# Recognition of a prophage protein by a helical minibinder

The surface that this binder covers on its target, a prophage protein, is built from strands and neighboring loops. A tyrosine, a proline and several aliphatic side chains offer nonpolar contact, while threonines, amides and charged groups offer polar partners. The binder is a 64-residue chain with three helices.

Target sequence: MYVKGKTVVNQLNFLASEKVTSFTQTVDNTNYNVQTDDLGHKIIPAGTIYPTNDAKAIGVTYNEVDVTNGKQPVAVIQEGWVLGQRLPVAPSADAIKAMTAIHFKDIDALTAAQDGQV

Starting binder sequence: SSRMLRSMRADFESSPNGLFLIEIAAEFVREAEANPADYPDDLPEFRELYREFLEIWRRRRAAQ

In silico complex, binder last:
């Protein structure tokens, strides 16, 4: 027994439950959400909308990835319950619509924030 | 990758079940085995992660 209404997972602040389905994808330094850290490493944060934050979105990355030196595997959550406000980049309306198996538990707050953008 | 592995270990220790994390580790192993030129240094680390998660999970089940 391992799913609760509150998920307290040390590094997974954005998963509302552990009931997820994920598939491994490949990323590299061409990903739109690459950040450069203090040491010059190229990092794609956990919780990145994959592959892009638009109608092509298929899921949310579980793990961070260091792509400084080339390709890396990343677990992409394609089915599950997510807290969108905890993601490093807010999911776009098109991405939310495209990810039909991702359930944003905080959807009312996400929708209100998007409606406020004019 | 060391920070990512530490983060996954911490998540596994906090997880009451951890099956999805075992599945992710297994998939990382399979990806690295299938594409050795893409991941020349990662395979031993992914195998260690998978073995560690599986051993902890087995001990939890045996204690129930």
């Amino acid at each position: 027994m391992y799913v609760k209404g509150k998920t307290v997972v040390n590094q997974l602040n954005f998963l509302a439950s552990e009931k997820v389905t994920s598939f491994t994808q490949t990323v590299d330094n061409t990903n739109y959400n690459v950040q450069t850290d203090d040491l010059g490493h190229k990092i794609i944060p956990a919780g990145t909308i994959y592959p892009t934050n638009d109608a092509k979105a298929i899921g949310v990355t579980y793990n961070e990835v260091d792509v400084t030196n080339g390709k890396q595997p990343v677990a992409v959550i394609q089915e599950g319950w997510v807290l969108g406000q905890r993601l490093p980049v807010a999911p776009s309306a098109d991405a939310i619509k495209a990810m039909t198996a991702i359930h944003f538990k905080d959807i009312d707050a996400l929708t209100a924030a998007q409606d406020g953008q004019v | 990758s060391s920070r990512m592995l530490r983060s996954m270990r911490a998540d596994f220790e906090s997880s009451p079940n951890g099956l999805f994390l075992i599945e992710i580790a297994a998939e990382f192993v399979r990806e690295a085995e299938a594409n050795p030129a893409d991941y020349p240094d990662d395979l031993p680390e992914f195998r260690e992660l998978y073995r560690e998660f599986l051993e902890i999970w087995r001990r939890r089940r045996a204690a129930q």

All structures and binding effects described here are computed, and none is measured. Each variant is made from the baseline, the best design so far, and compared with it. Substitutions are always in the binder, and target residues are identified as such.

## S7N and W57Y

Introduced into the binder, S7N and W57Y leave predicted affinity about the same. In helix 1, S7 rests against target Q11, and the longer asparagine also reaches target V9. Position 57, in helix 3, makes no lasting target contact with either ring. The added contact brings no evident benefit, and the starting design remains the baseline.

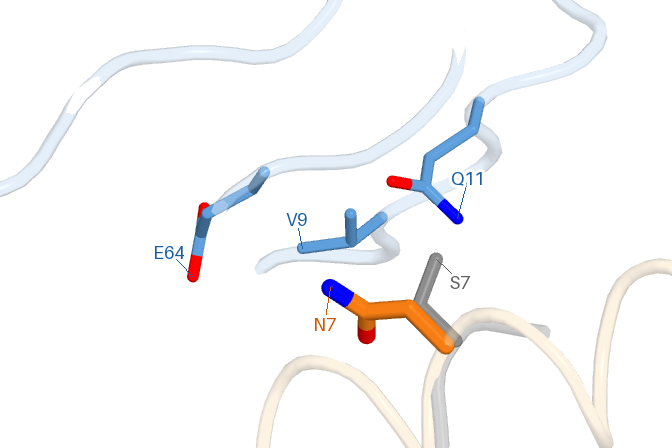
S7N beside target V9, Q11 and E64, with the old side chain gray, the new one orange and target residues blue. In every panel, a dashed line is a polar contact in that particular model; the discussion ignores those that don't recur across predictions.

## F28M and Y39F

Judged against the baseline, F28M with Y39F greatly diminishes predicted binding. F28, in helix 2, spans target T24, N63, P73, V74 and A75, whereas methionine only grazes target T24. Without its hydroxyl, loop residue 39 keeps target P73 but trades target K71 and Q72 for T24 and T26. Either change could loosen the packing around the proline.

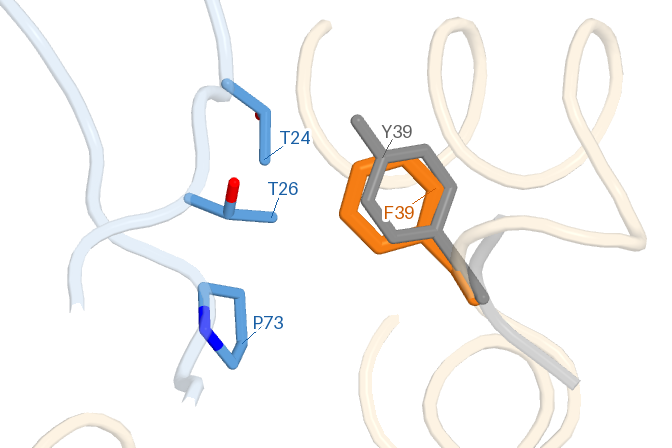
Y39F with target T24, T26 and P73, the old binder superimposed on the new pose.

## D42N and F46W

The D42N and F46W variant is predicted to bind about as tightly as the baseline, and is not retained. In helix 3, asparagine gives up the hydrogen bond from D42 to target Q72, while tryptophan meets target P73 as F46 does. This suggests a dispensable hydrogen bond and room for a larger ring.

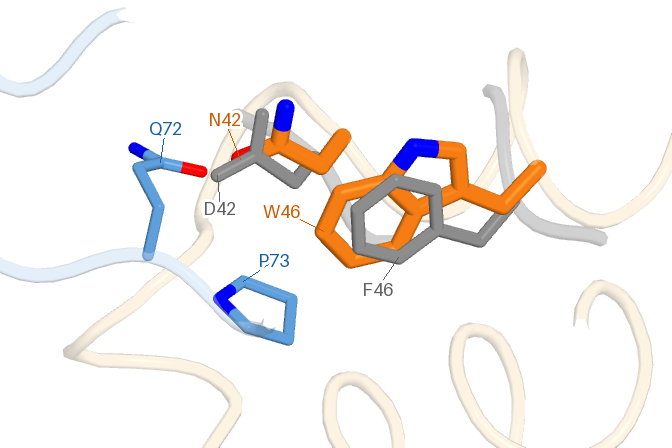
D42N and F46W beside target Q72 and P73.

## M4S and Y39H

M4S with Y39H counts as a heavy loss for predicted binding. In the baseline, M4 of helix 1 lies against target N63 and E64, and Y39 against target K71, Q72 and P73. Both replacements are smaller and more polar, which may weaken packing, but the variant cannot be reliably placed on the target.

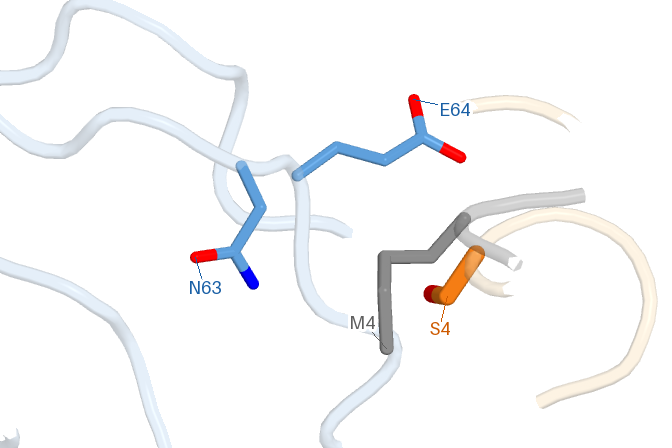
M4S near target N63 and E64, the variant superimposed on the earlier pose.

## N17H and G18F

Placed in the binder's loop after helix 1, N17H and G18F compromise predicted affinity. Histidine, like asparagine, only brushes target E18. Phenylalanine gains contact with target L12 and E18, but binder S15 loses its hydrogen bond to that glutamate and binder F20 its contact with it. The added bulk may disturb the loop's fit.

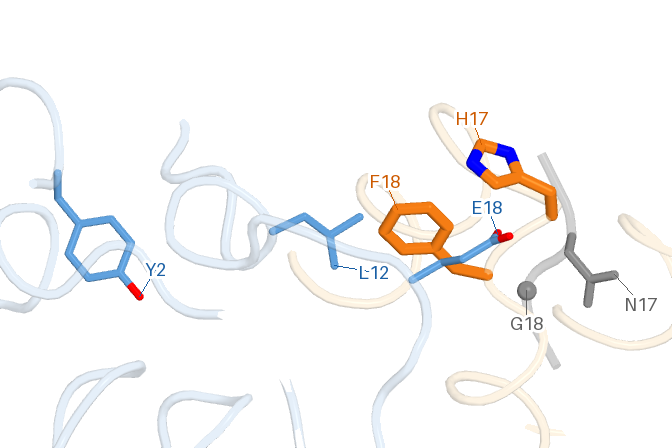
N17H and G18F with target Y2, L12 and E18.

## M4I and Y39L

Relative to the baseline, M4I with Y39L confers much weaker predicted binding. No dependable arrangement of the complex emerges, so the fate of the contacts around target N63 and P73 is unknown. Both replacements are hydrophobic, suggesting that nonpolar character alone cannot stand in for this flexible chain and flat ring.

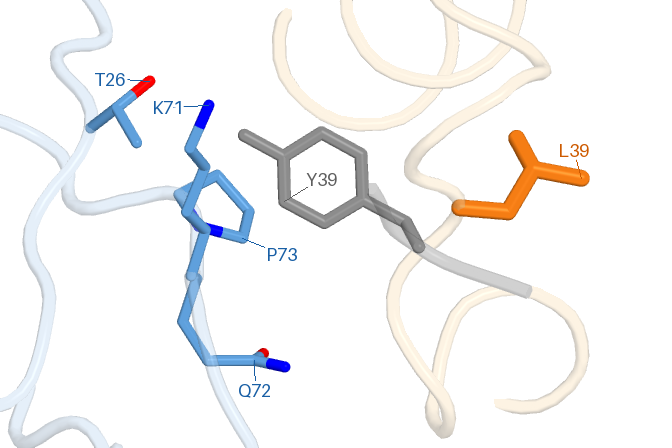
Y39L near target T26, K71, Q72 and P73, the variant superimposed on the earlier pose.

## F20S and F28L

The F20S and F28L variant is expected to bind far less tightly. In the baseline, F20 of helix 2 nestles among target L12, L15, E18, V20 and Y62. Shrinking both phenylalanines probably strips nonpolar surface from both patches they cover, although the new contacts are too uncertain to describe.

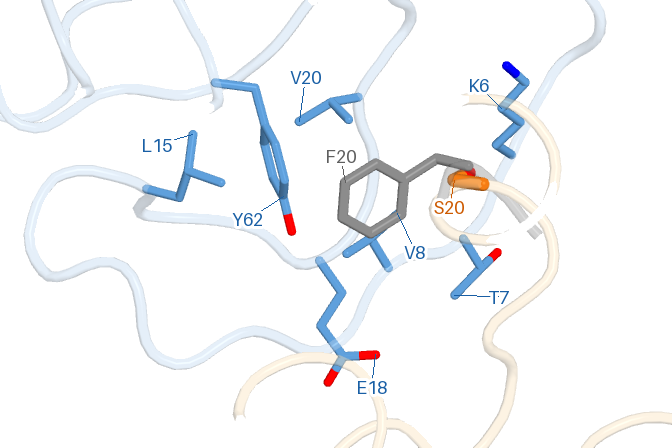
F20S with surrounding target residues, including L15, E18, V20 and Y62.

## F20Q and E27Q

F20Q with E27Q amounts to a large setback for modelled binding. In helix 2, Q27 preserves the hydrogen bonds of E27 to target T24. Q20 keeps only target V20 and Y62, and binder M8 and D11 lose their contacts with that tyrosine. A polar amide seems a poor match for this largely hydrophobic patch.

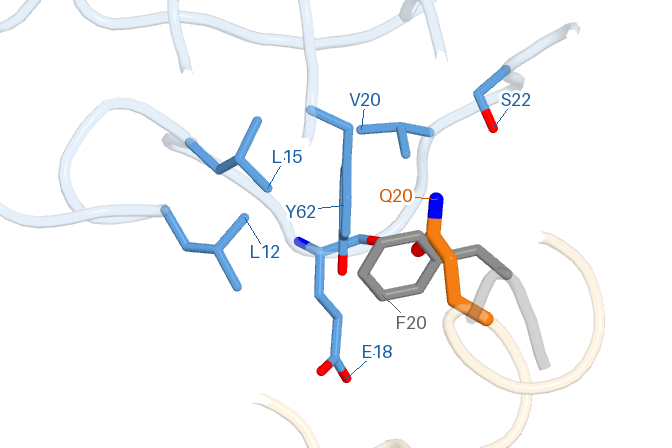
F20Q among target L12, L15, E18, V20, S22 and Y62.

## P16D and F28S

Introduced together, P16D and F28S severely compromise predicted affinity. P16 only skims target E18, though its ring may stiffen the binder's loop. Serine is presumably too small to cover target P73, V74 and A75 as F28 does. Without a trustworthy model of the complex, both explanations remain tentative.

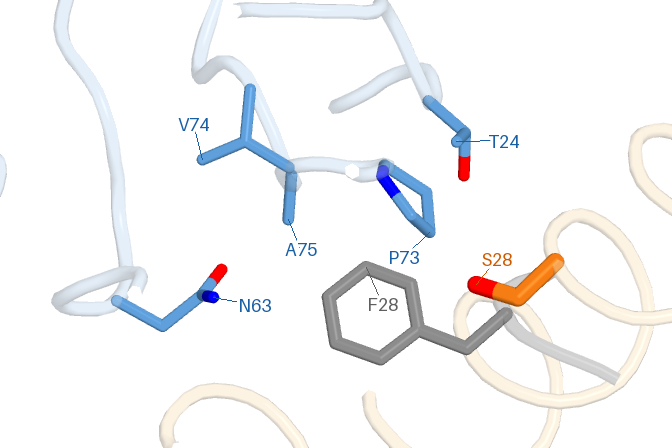
F28S with target T24, N63, P73, V74 and A75.

## I24S and F46I

Compared with the baseline, I24S with F46I sharply reduces predicted binding. I24, in helix 2, ordinarily touches target Y62 and A75, and F46 meets target P73. The variant's position on the target is unresolved, but a loss of hydrophobic packing is a plausible cause.

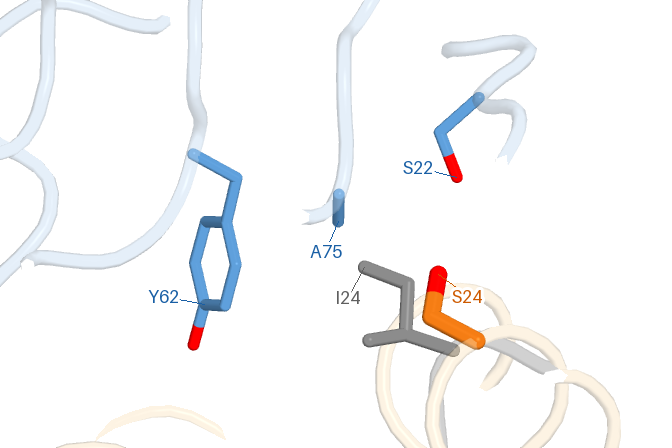
I24S near target S22, Y62 and A75, the variant superimposed on the earlier pose.

## L21M and E31R

The L21M and E31R variant is predicted to bind less tightly. Both sites lie in helix 2. Methionine keeps the contact with target Y62, while arginine stays against target T24 and adds hydrogen bonds to its backbone and to target T26. These richer contacts do not explain the decline.

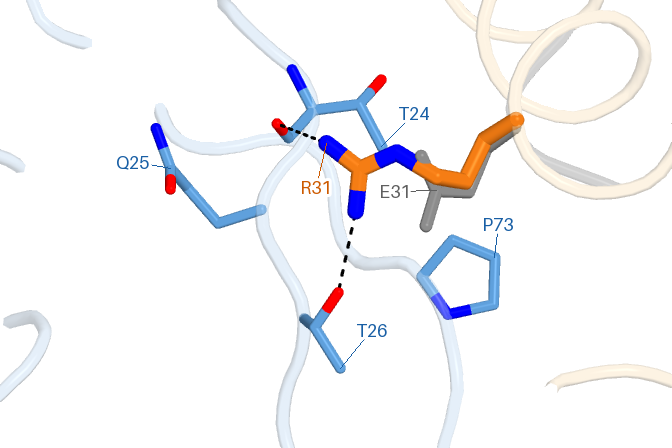
E31R beside target T24, Q25, T26 and P73.

## M4A and S15E

M4A with S15E rates as a major loss for computed binding. Residue 4 shifts from target N63 and E64 to target E64 and V65. In the loop, the hydrogen bond from S15 to target E18 gives way to a close approach of two negative charges. Repulsion and the shortened side chain may both contribute.

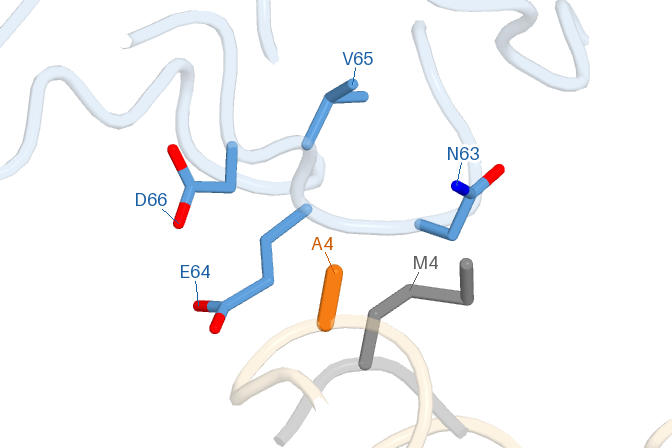
M4A beside target N63, E64, V65 and D66.

## E27G and F28M

Built into the binder, E27G and F28M give a much lower predicted affinity. Glycine forfeits the hydrogen bonds to target T24, and methionine retains only target P73 from the patch under F28. As in the earlier F28M variant, a flexible chain appears unable to replace the ring's broad face.

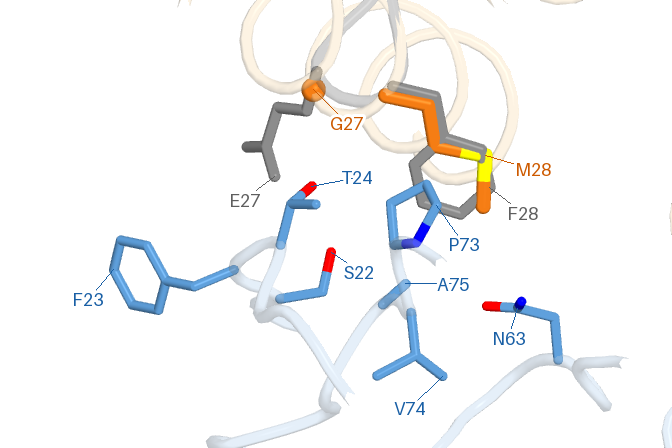
E27G and F28M with target residues including T24, N63, P73, V74 and A75.

## E27G and D38E

Judged against the baseline, E27G with D38E improves predicted binding, and both substitutions are carried forward. Glycine again forfeits the hydrogen bonds to target T24, while loop residue 38 keeps its salt bridge to target K71. Binder E31 gains contact with target P73, and binder F28 leaves target T24. The binder may settle differently, but neither substitution can be credited alone. Since E27G is tolerated here, F28M is the likelier liability in the preceding variant.

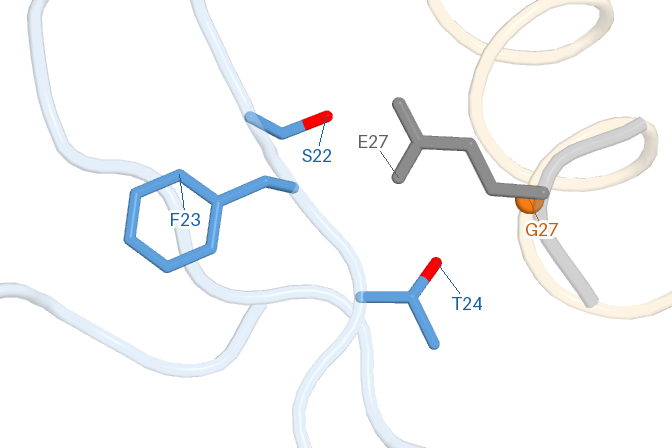
E27G beside target S22, F23 and T24.

## R3F and F28L

The R3F and F28L variant is expected to bind far less tightly than the new baseline. In helix 1, phenylalanine touches target K6 and E64 but cannot form the salt bridge that R3 makes to the latter. Leucine keeps target P73 while losing target V74 and A75. Lost charge pairing and reduced coverage could each matter.

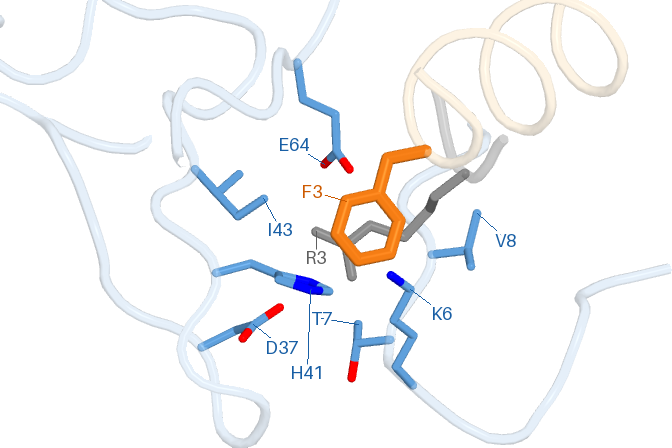
R3F with nearby target residues, including K6, D37, I43 and E64.

## S1H and M4L

S1H with M4L counts as a severe setback for predicted binding. The terminal serine has no stable target contact, and histidine merely brushes target Q72. Leucine holds target N63 but loses target E64, suggesting that methionine's unbranched reach suits this site.

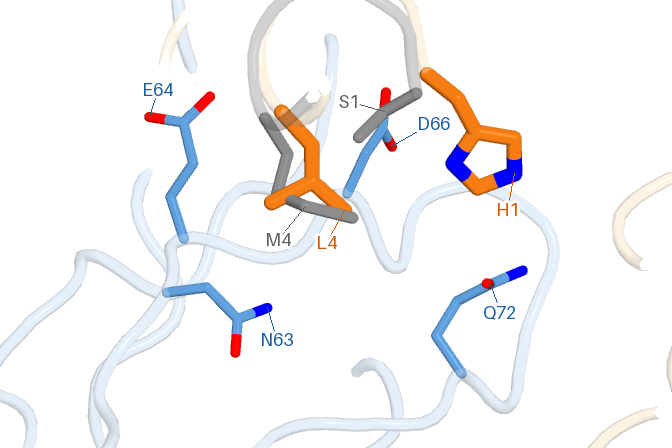
S1H and M4L with target N63, E64, D66 and Q72.

## S14A and A37G

Introduced into the binder, S14A and A37G improve predicted affinity, and both join the baseline. S14, in helix 1, lightly touches target N10 and L12, whereas alanine makes no persistent contact. Loop residue 37 has none before or after. The contacts do not explain the gain, though alanine may stabilize the helix and glycine may ease a turn.

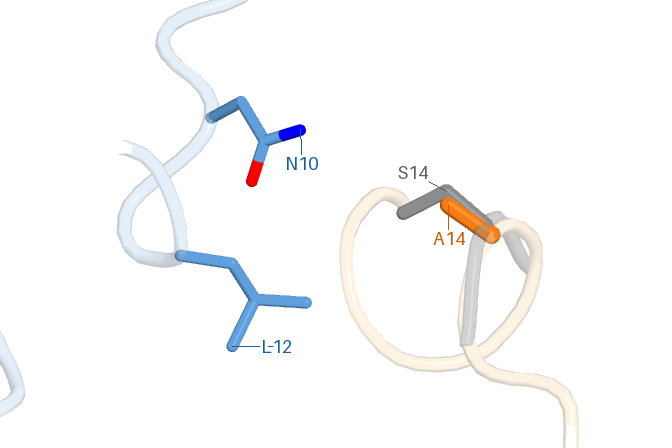
S14A near target N10 and L12.

## F20H and D42W

Set against this baseline, F20H with D42W diminishes predicted binding. Histidine keeps target E18 and V20 but loses target L12, L15 and Y62, and tryptophan drops the hydrogen bond to target Q72. Because the D42N variant tolerates losing that bond, the smaller, more polar ring at position 20 is the likelier cause, though tryptophan's bulk may contribute.

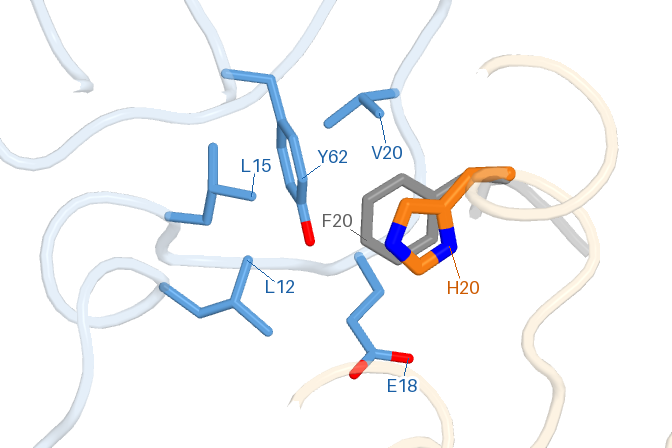
F20H among target L12, L15, E18, V20 and Y62.

## The design with S14A, E27G, A37G and D38E

The best design overall carries these four substitutions and is predicted to bind more tightly than the starting binder, with a confidently modelled interface.

Final binder sequence: SSRMLRSMRADFEASPNGLFLIEIAAGFVREAEANPGEYPDDLPEFRELYREFLEIWRRRRAAQ

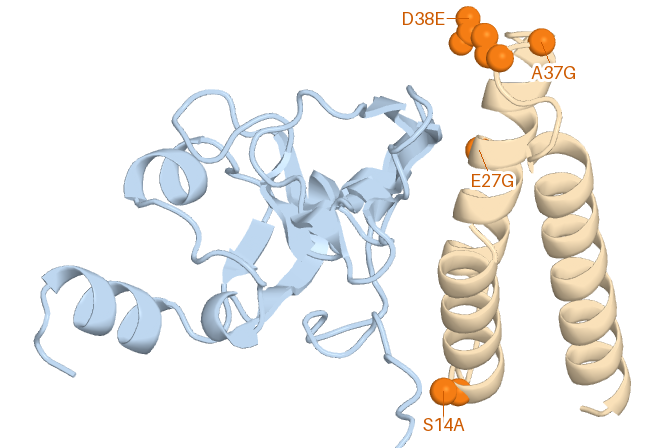
The whole final complex, with the target pale blue, the binder pale orange and side chains that differ from the start as orange spheres.

## What this target wants from a binder

The predictions favor phenylalanine at binder position 20, against target L12, L15, V20 and Y62, and at position 28, over target P73, V74 and A75. Nonpolar binder residues M8, L21 and I24 surround target Y62, while binder Y39 and an aromatic ring at position 46 cover target P73. Methionine is favored at binder position 4, along target N63 and E64.

Around this core, the favored design pairs binder R3 with target E64, an acidic binder residue 38 with target K71, and the hydroxyl of binder S15 with target E18. It has small residues at binder positions 14, 27 and 37.

Because substitutions come in pairs, these individual preferences are inferences. With that caution, the predictions argue against shrinking the nonpolar anchors or making them polar, crowding the binder's loop after helix 1, placing a negative charge beside target E18, and assuming that extra hydrogen bonds will raise predicted affinity.